Mutating a nanobody against a Maricaulis STAS/SEC14 domain-containing protein

The surface this nanobody covers is mostly helical, with exposed hydrophobic side chains bordered by charged and polar residues, some on neighbouring loops and strands. It belongs to the target, a STAS/SEC14 domain-containing protein from Maricaulis. All structures and binding effects described here are computed, not measured.

Target sequence: MNFSIDFEAENGLCVYRISGKLAPDELLSVFAMARIQPGWSDDYDFLTILDHVSLSDIRADSVTRMMDTMRENDDARPSHKRRAAIVCNDPFSKATLTYWELASRNRLTTEERVFQHETQARAWLAAARTMSNAAN

Starting nanobody sequence: QVQLQESGGGLVQAGGSLRLSCAASGSTSRIVYMGWYRQAPGKQRELLASIYIAGITEYADSVKDRFTISRDNAKNTVYLQINSLKPEDTAVYYCNSRLFSYTGSLPEYWGQGTQVTVSS

Backbone model:
Amino acid sequence: MNFSIDFEAENGLCVYRISGKLAPDELLSVFAMARIQPGWSDDYDFLTILDHVSLSDIRADSVTRMMDTMRENDDARPSHKRRAAIVCNDPFSKATLTYWELASRNRLTTEERVFQHETQARAWLAAARTMSNAAN
Amino acid sequence: QVQLQESGGGLVQAGGSLRLSCAASGSTSRIVYMGWYRQAPGKQRELLASIYIAGITEYADSVKDRFTISRDNAKNTVYLQINSLKPEDTAVYYCNSRLFSYTGSLPEYWGQGTQVTVSS
């Protein structure tokens, strides 16, 4: 697995770029690394860009277990409902990511959504923040 | 809640080695990170080595040739092997753990520290 973590403060985003074979514990490790980095904000939305990734080690029971852990440990109170966009153009990952999106609906405090292209994901994140600010 | 108990410190001659241990108890299934720090008198606490739940490790440049972090998951214990010790390595060594949080800051816990004293 190769990864990078970038904070786009002007866009209010924590951006993950991930490639190679991804296991559940590696994903949790990457999330933890972001929290430790200088420049982290509890109000960031998330953009995860998967490029040439293998999700074969992330099975349905792993997804459910990860989401239960993420829900139980989610004690932050951000200023808005946060969103997580996942960008993946690989058809072999589609089943896993579809399950992730569905499983998150009633388990996570974040809204999780999968896109084929980064521009679509960024448009959705930008639109959501405008609506969230207006609702305040 | 996590409780951390450090051991393995002591007095050692320059050029020697020690293995520090940190045993975790309590809500250990939530631990995503464990790290070793040290603090010499009059100095700021400094990060030495980190290990994440996936086994990814990181080291401070000042120690990465001499220090090795490792983990025994069955015992919920993290080790710091410290080799080729120098008098300037004299400090209190602290274990740190952080619990996983998806959207917030990671809850952080510290051990009481163990003294390492390196004689010339």

Numbering runs sequentially along each chain, with no antibody scheme. At the start, the binder's CDR2 and part of CDR1 lie along the target's helical stretch from Asp25 to Ile36, while CDR3 reaches across to target Met70, Asp74, Arg82 and Glu112. Each variant is made from the best design so far, called the reference, and compared with it.

1. Binder Tyr52, in CDR2, rests against target Ala32, Met33 and Ile36. Does binding rise after Tyr52Leu? No, predicted binding falls sharply, and the starting design remains the reference. The variant has no reliable placement on the target, so its contacts cannot be read. Leucine is hydrophobic, but it probably cannot cover this helical patch as a broad, flat ring does.

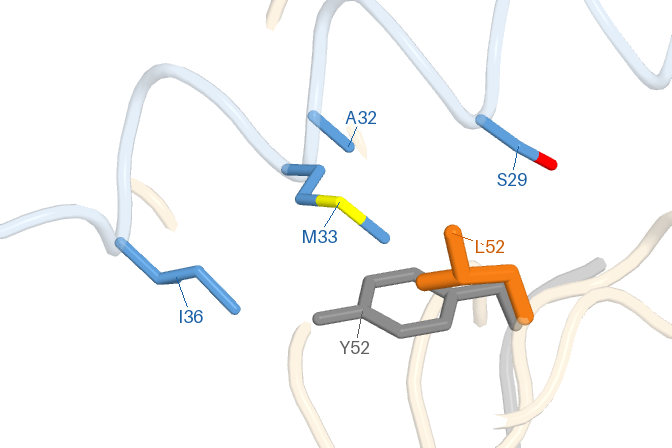
Tyr52Leu, with the old side chain in gray, the new one in orange, and target Ser29, Ala32, Met33 and Ile36 in blue. Each close-up shows one of several predicted models, with close polar atoms joined by dashes; the discussion ignores those that don't recur across predictions.

2. Tyr52Phe removes the hydroxyl from the same ring over target Ala32, Met33 and Ile36. Does it compromise recognition? No, predicted recognition improves, and this variant becomes the reference. Phe52 keeps all three partners. Elsewhere, binder Arg30 gains a salt bridge with target Glu72, while binder Leu106 loses touch with target Ile36. The nonpolar patch seems to suit a ring with no polar group to accommodate.

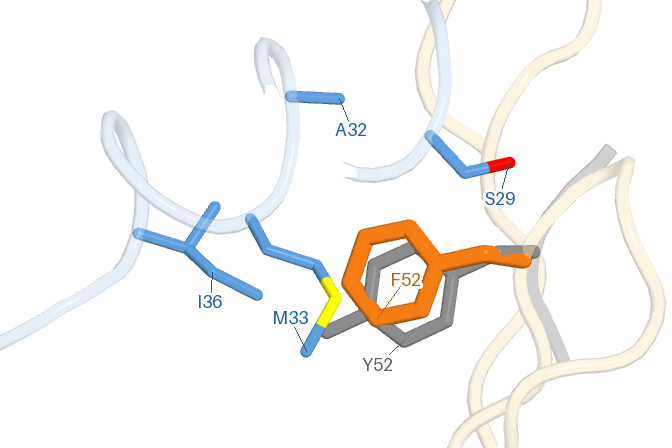
Tyr52Phe beside target Ser29, Ala32, Met33 and Ile36.

3. Binder Gly104, in CDR3, hydrogen-bonds through its backbone to target Arg35. Is binding preserved, improved or reduced following Gly104Glu? It is predicted to be reduced, so glycine stays. The glutamate forms a salt bridge with target Arg82 but also presses against the like charge of target Asp42, and binder Ser101 loses its bond to the backbone of target Asn73. Repulsion and a disturbed loop plausibly outweigh the new charge pair.

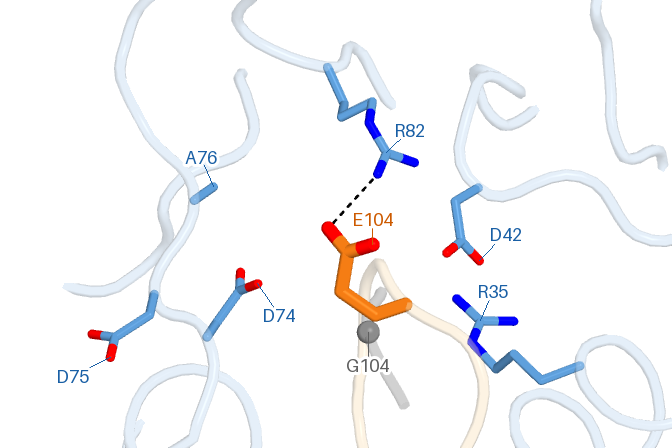
Gly104Glu among target residues including Arg35, Asp42 and Arg82.

4. Binder Arg30, in CDR1, forms a salt bridge with target Glu72, and binder Glu58, in CDR2, grazes target Met33. If Arg30His and Glu58Gln were the only differences from the reference, would binding remain the same? No, it is predicted to increase, and both mutations are carried forward. His30 lies against Glu72 without the salt bridge, and Gln58 still only brushes Met33. Binder Phe100 gains contact with target Ala32 and a backbone hydrogen bond to target Asn73. Better seating of CDR3 may explain the gain, but neither mutation can be credited alone.

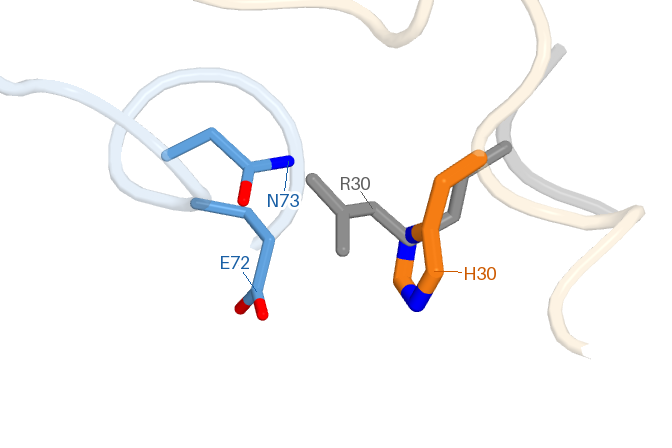
Arg30His beside target Glu72 and Asn73.

5. Binder Val32, in CDR1, touches target Ala32. Binder Ala54, in CDR2, sits against target Asp25 and Glu26, its backbone bonded to target Ser29. How do Val32Leu and Ala54Lys together alter recognition? Predicted recognition worsens greatly, and both are dropped. No dependable bound structure emerges. Although lysine would complement the nearby acids in charge, one or both of the larger side chains may not fit so close to the helix.

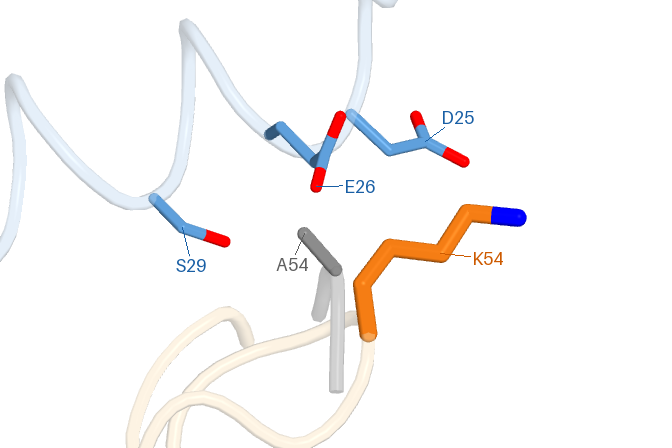
Ala54Lys beside target Asp25, Glu26 and Ser29.

6. Binder Tyr33, in CDR1, leans on target Ile36. With Tyr33Asp, does the binder become less sticky toward the target? Yes, it is predicted to be less sticky, and tyrosine is retained. Asp33 makes no lasting contact, and binder Phe100 loses its backbone bond to target Asn73, although binder Tyr102 picks up target Phe46. A short, charged side chain is probably a poor cover for isoleucine.

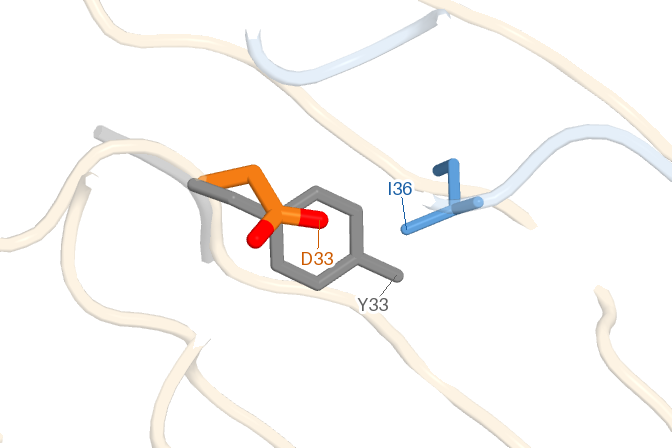
Tyr33Asp beside target Ile36.

7. Binder Tyr102, in CDR3, nestles against target Phe31, Met70 and Thr110, hydrogen-bonding to target Glu112 through its hydroxyl and to target Arg35 through its backbone. Does binding rise after Tyr102Phe? No, computed binding falls steeply, and the reference stands. Phe102 keeps Arg35, Met70 and Thr110 and adds a backbone bond with Met70, but loses Glu112 and Phe31. The hydroxyl likely anchors the ring in position by bonding to the carboxylate.

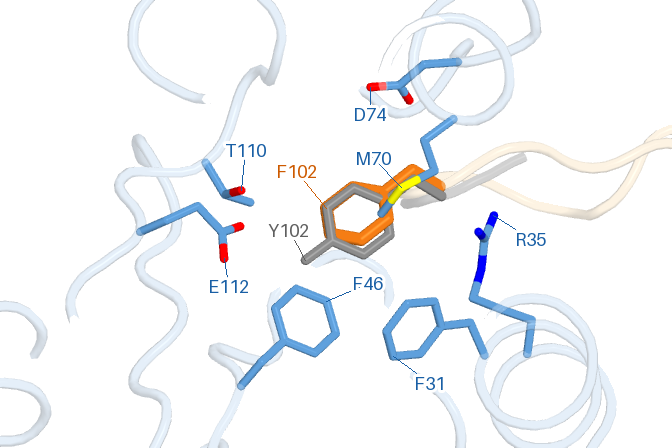
Tyr102Phe among target residues including Phe31, Met70, Thr110 and Glu112.

8. Binder Leu99, in CDR3, makes only glancing contact with target Asn73. Does Leu99Gln compromise recognition? No, predicted recognition is about the same, and the reference keeps leucine. Gln99 is just as marginal a neighbour of Asn73, which suggests that neither side chain contributes much to the interface.

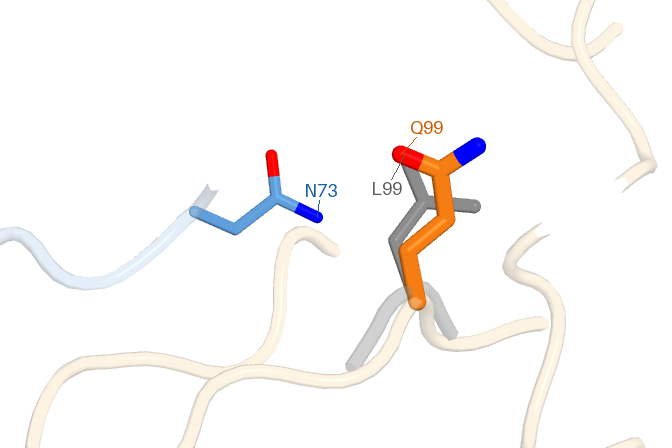
Leu99Gln beside target Asn73.

9. Binder Phe52 now covers target Ser29, Ala32, Met33 and Ile36. Is binding preserved, improved or reduced following Phe52Ser? Modelled binding is greatly reduced, so phenylalanine stays. The variant cannot be positioned on the target with any certainty. Small, polar serine presumably leaves bare the hydrophobic surface that the ring buries.

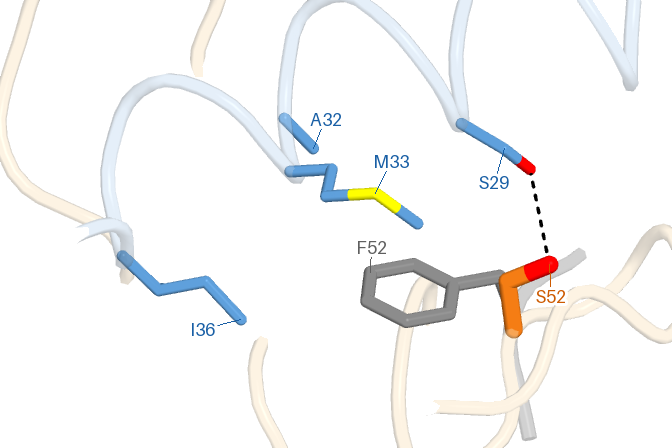
Phe52Ser beside target Ser29, Ala32, Met33 and Ile36.

10. Binder Thr103, in CDR3, fits against target Phe46, Asp74 and Arg82, hydrogen-bonding to the latter two through both side chain and backbone. If Thr103Arg were the only change, would binding remain the same? No, it is predicted to decrease greatly, and the mutation is discarded. Arg103 reaches target Thr110 and forms a salt bridge with target Glu112, but gives up Asp74. Binder His30 and Phe100 also lose contacts. The long side chain seems to disrupt a compact polar network that threonine fits.

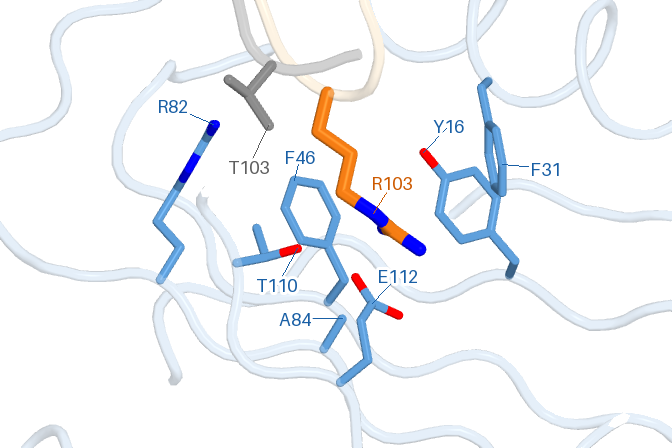
Thr103Arg among target residues including Phe46, Arg82, Thr110 and Glu112.

11. Binder Ile56, in CDR2, touches target Met33. How does Ile56Val, which trims away one carbon, alter recognition? Predicted recognition becomes far worse, and isoleucine remains. Val56 still touches Met33, so the contacts do not explain the loss.

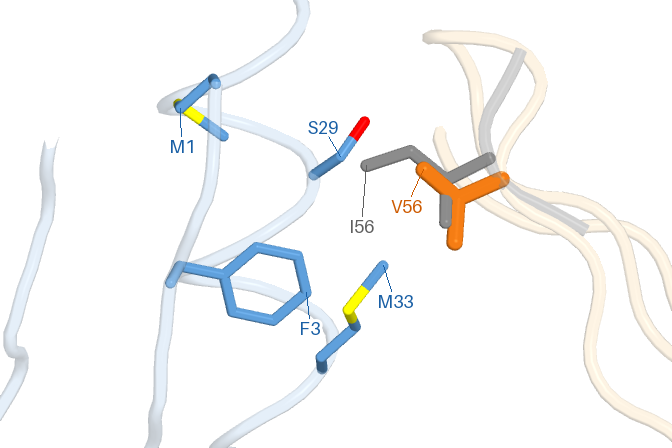
Ile56Val beside target Met1, Phe3, Ser29 and Met33.

12. Binder Phe52 covers target Ser29, Ala32, Met33 and Ile36, while binder Phe100, in CDR3, sits among target Leu28, Phe31, Ala32, Thr69 and Met70. With Phe52Leu and Phe100Tyr, does the binder become less sticky? Yes, it is predicted to be far less sticky, and neither mutation is kept. There is no trustworthy bound arrangement to inspect. Leucine at position 52 is already damaging in the first variant and could account for this result, so the effect of Tyr100 remains unknown.

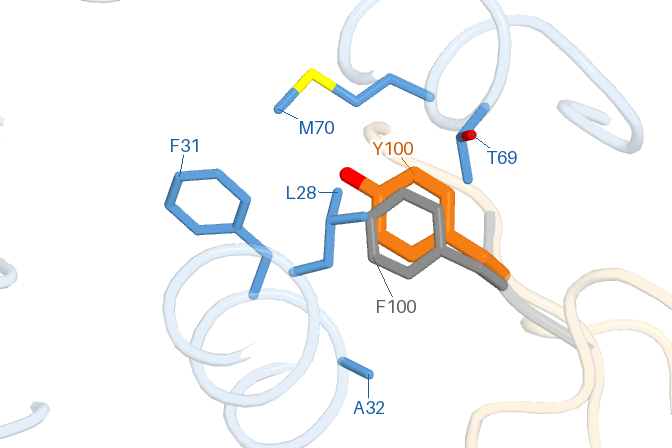
Phe100Tyr among target Leu28, Phe31, Ala32, Thr69 and Met70.

13. Binder Ser105, in CDR3, makes a backbone hydrogen bond to target Asp75. Does binding rise after Ser105Pro? Yes, predicted binding rises, and this variant becomes the reference. Pro105 gives up that bond and only skims target Asp42, so direct contacts do not account for the gain. Proline restricts backbone rotation and may help hold CDR3 in its bound shape.

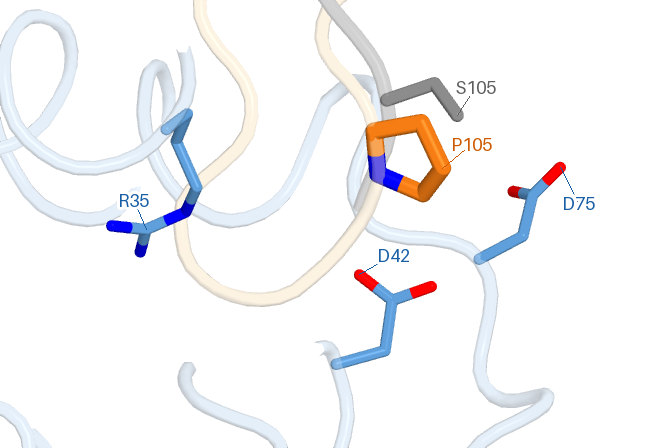
Ser105Pro beside target Arg35, Asp42 and Asp75.

14. In CDR3, binder Ser101 hydrogen-bonds to target Asp74 and the backbone of target Asn73, while binder Tyr102 contacts target Phe31, Arg35, Met70, Thr110 and Glu112. Do Ser101Tyr and Tyr102Val together compromise recognition? Yes, predicted recognition is severely compromised, and the reference is unchanged. Tyr101 touches Asn73 and bonds to Arg35 through its backbone, but lacks serine's hydrogen bonds. Val102 retains only Met70 and Arg35. Lost polar bonds and lost ring packing probably both matter, though the two mutations cannot be separated here.

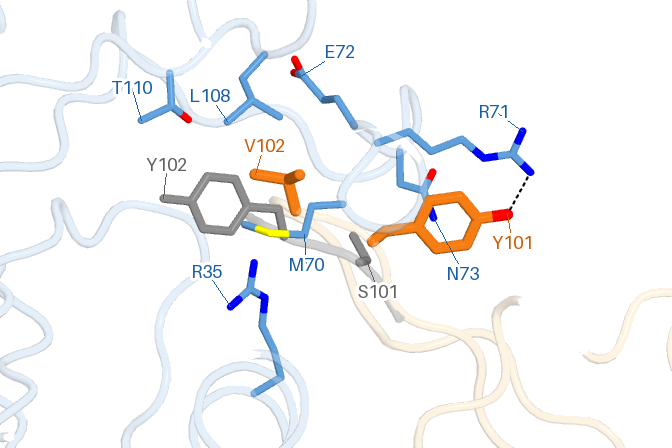
Ser101Tyr and Tyr102Val among target residues including Arg35, Met70, Asn73 and Thr110.

15. Tyr102Thr replaces the binder ring that spans target Phe31, Met70, Thr110 and Glu112 with a short side chain that also bears a hydroxyl. Is binding preserved, improved or reduced? It is predicted to be much reduced, so tyrosine stays. Thr102 hydrogen-bonds to target Asp74 and the backbone of Met70, but reaches neither Phe31 nor Glu112, and binder Thr103 loses its side-chain bond to Asp74. Taken with Tyr102Phe, this suggests that the site needs both the ring and the hydroxyl at its tip.

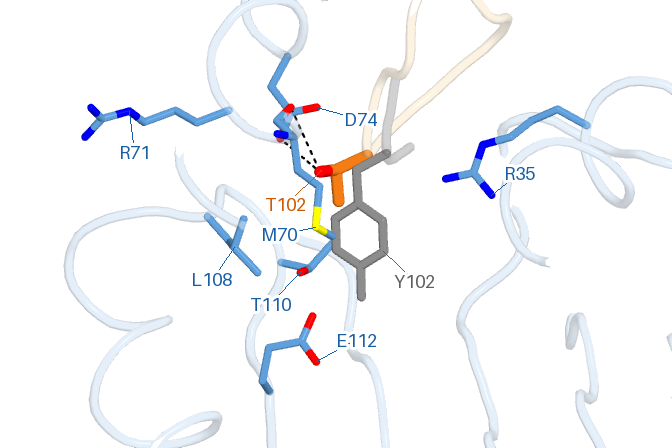
Tyr102Thr among target residues including Met70, Asp74, Thr110 and Glu112.

16. Phe52Ile puts a branched aliphatic side chain where the binder's ring meets target Ser29, Ala32, Met33 and Ile36. With this as the only difference, would binding remain the same? No, it is expected to drop sharply, and the mutation is set aside. Ile52 reaches only Ser29 and Met33. Binder Ile53 and Ala54 lose target Asp25, although binder Ile56 gains target Phe3. As with leucine, hydrophobicity without the ring's breadth appears insufficient.

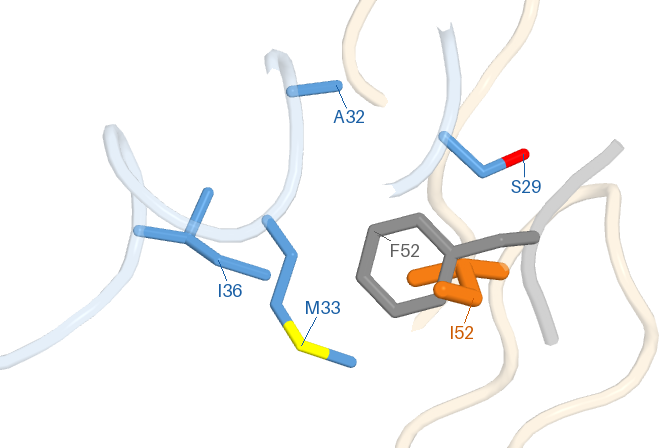
Phe52Ile beside target Ser29, Ala32, Met33 and Ile36.

17. Binder Ile53, in CDR2, touches target Asp25, and binder Arg98, in CDR3, lies against target Ile36. How do Ile53Tyr and Arg98Trp alter recognition? Computed recognition worsens greatly, and neither is adopted. The variant finds no well-defined position on the target. Either bulky ring might crowd the helix, but the pair does not reveal which is responsible.

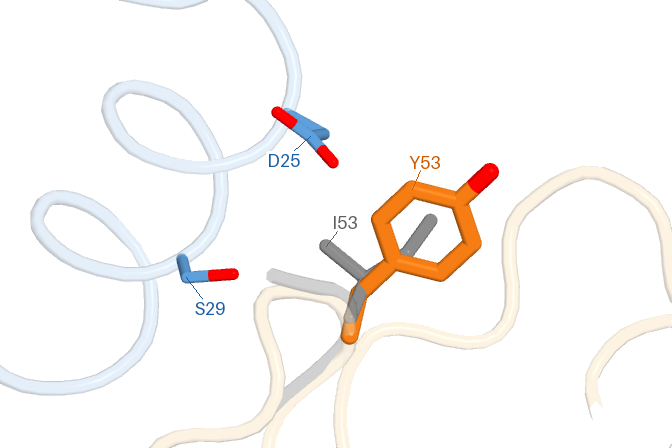
Ile53Tyr beside target Asp25 and Ser29.

The best design carries Arg30His, Tyr52Phe, Glu58Gln and Ser105Pro. It is predicted to bind far better than the starting nanobody, and its interface is modelled with confidence.

Final nanobody sequence: QVQLQESGGGLVQAGGSLRLSCAASGSTSHIVYMGWYRQAPGKQRELLASIFIAGITQYADSVKDRFTISRDNAKNTVYLQINSLKPEDTAVYYCNSRLFSYTGPLPEYWGQGTQVTVSS

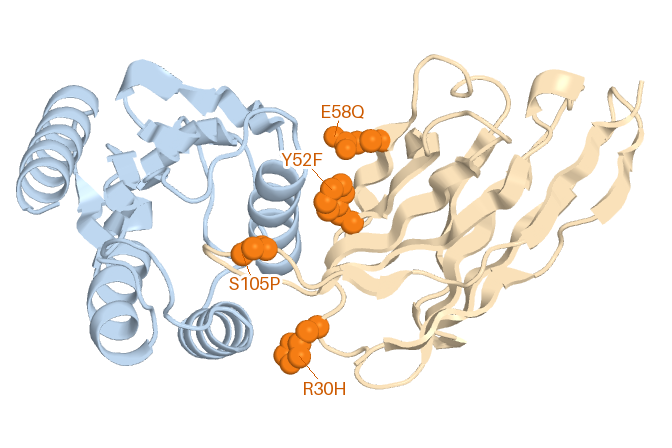
The whole final complex, with the target in pale blue, the binder in pale orange and the side chains that differ from the start as orange spheres.

The predictions favor a binder that combines aromatic packing with a precise polar network in CDR3. Binder position 52 does best with phenylalanine over target Ala32, Met33 and Ile36, supported by binder Tyr33 and Ile56. Position 102 favors tyrosine, with its ring against target Phe31 and Met70 and its hydroxyl on target Glu112. Position 103 suits a small hydrogen-bonding threonine beside target Asp74. Binder Phe100 fills a largely hydrophobic site, though no variant tests it alone. Proline is favored at binder position 105, and His30 and Gln58 are favored as a pair.

The predictions argue against aliphatic or small polar residues at binder position 52, against removing either the ring or the hydroxyl at 102, and against acidic residues at 33 or 104. Even shortening Ile56 to valine is costly, as are the paired enlargements at 32 and 54 and at 53 and 98. A new salt bridge is not predicted to pay when it comes with a nearby like charge or displaces the existing CDR3 hydrogen bonds.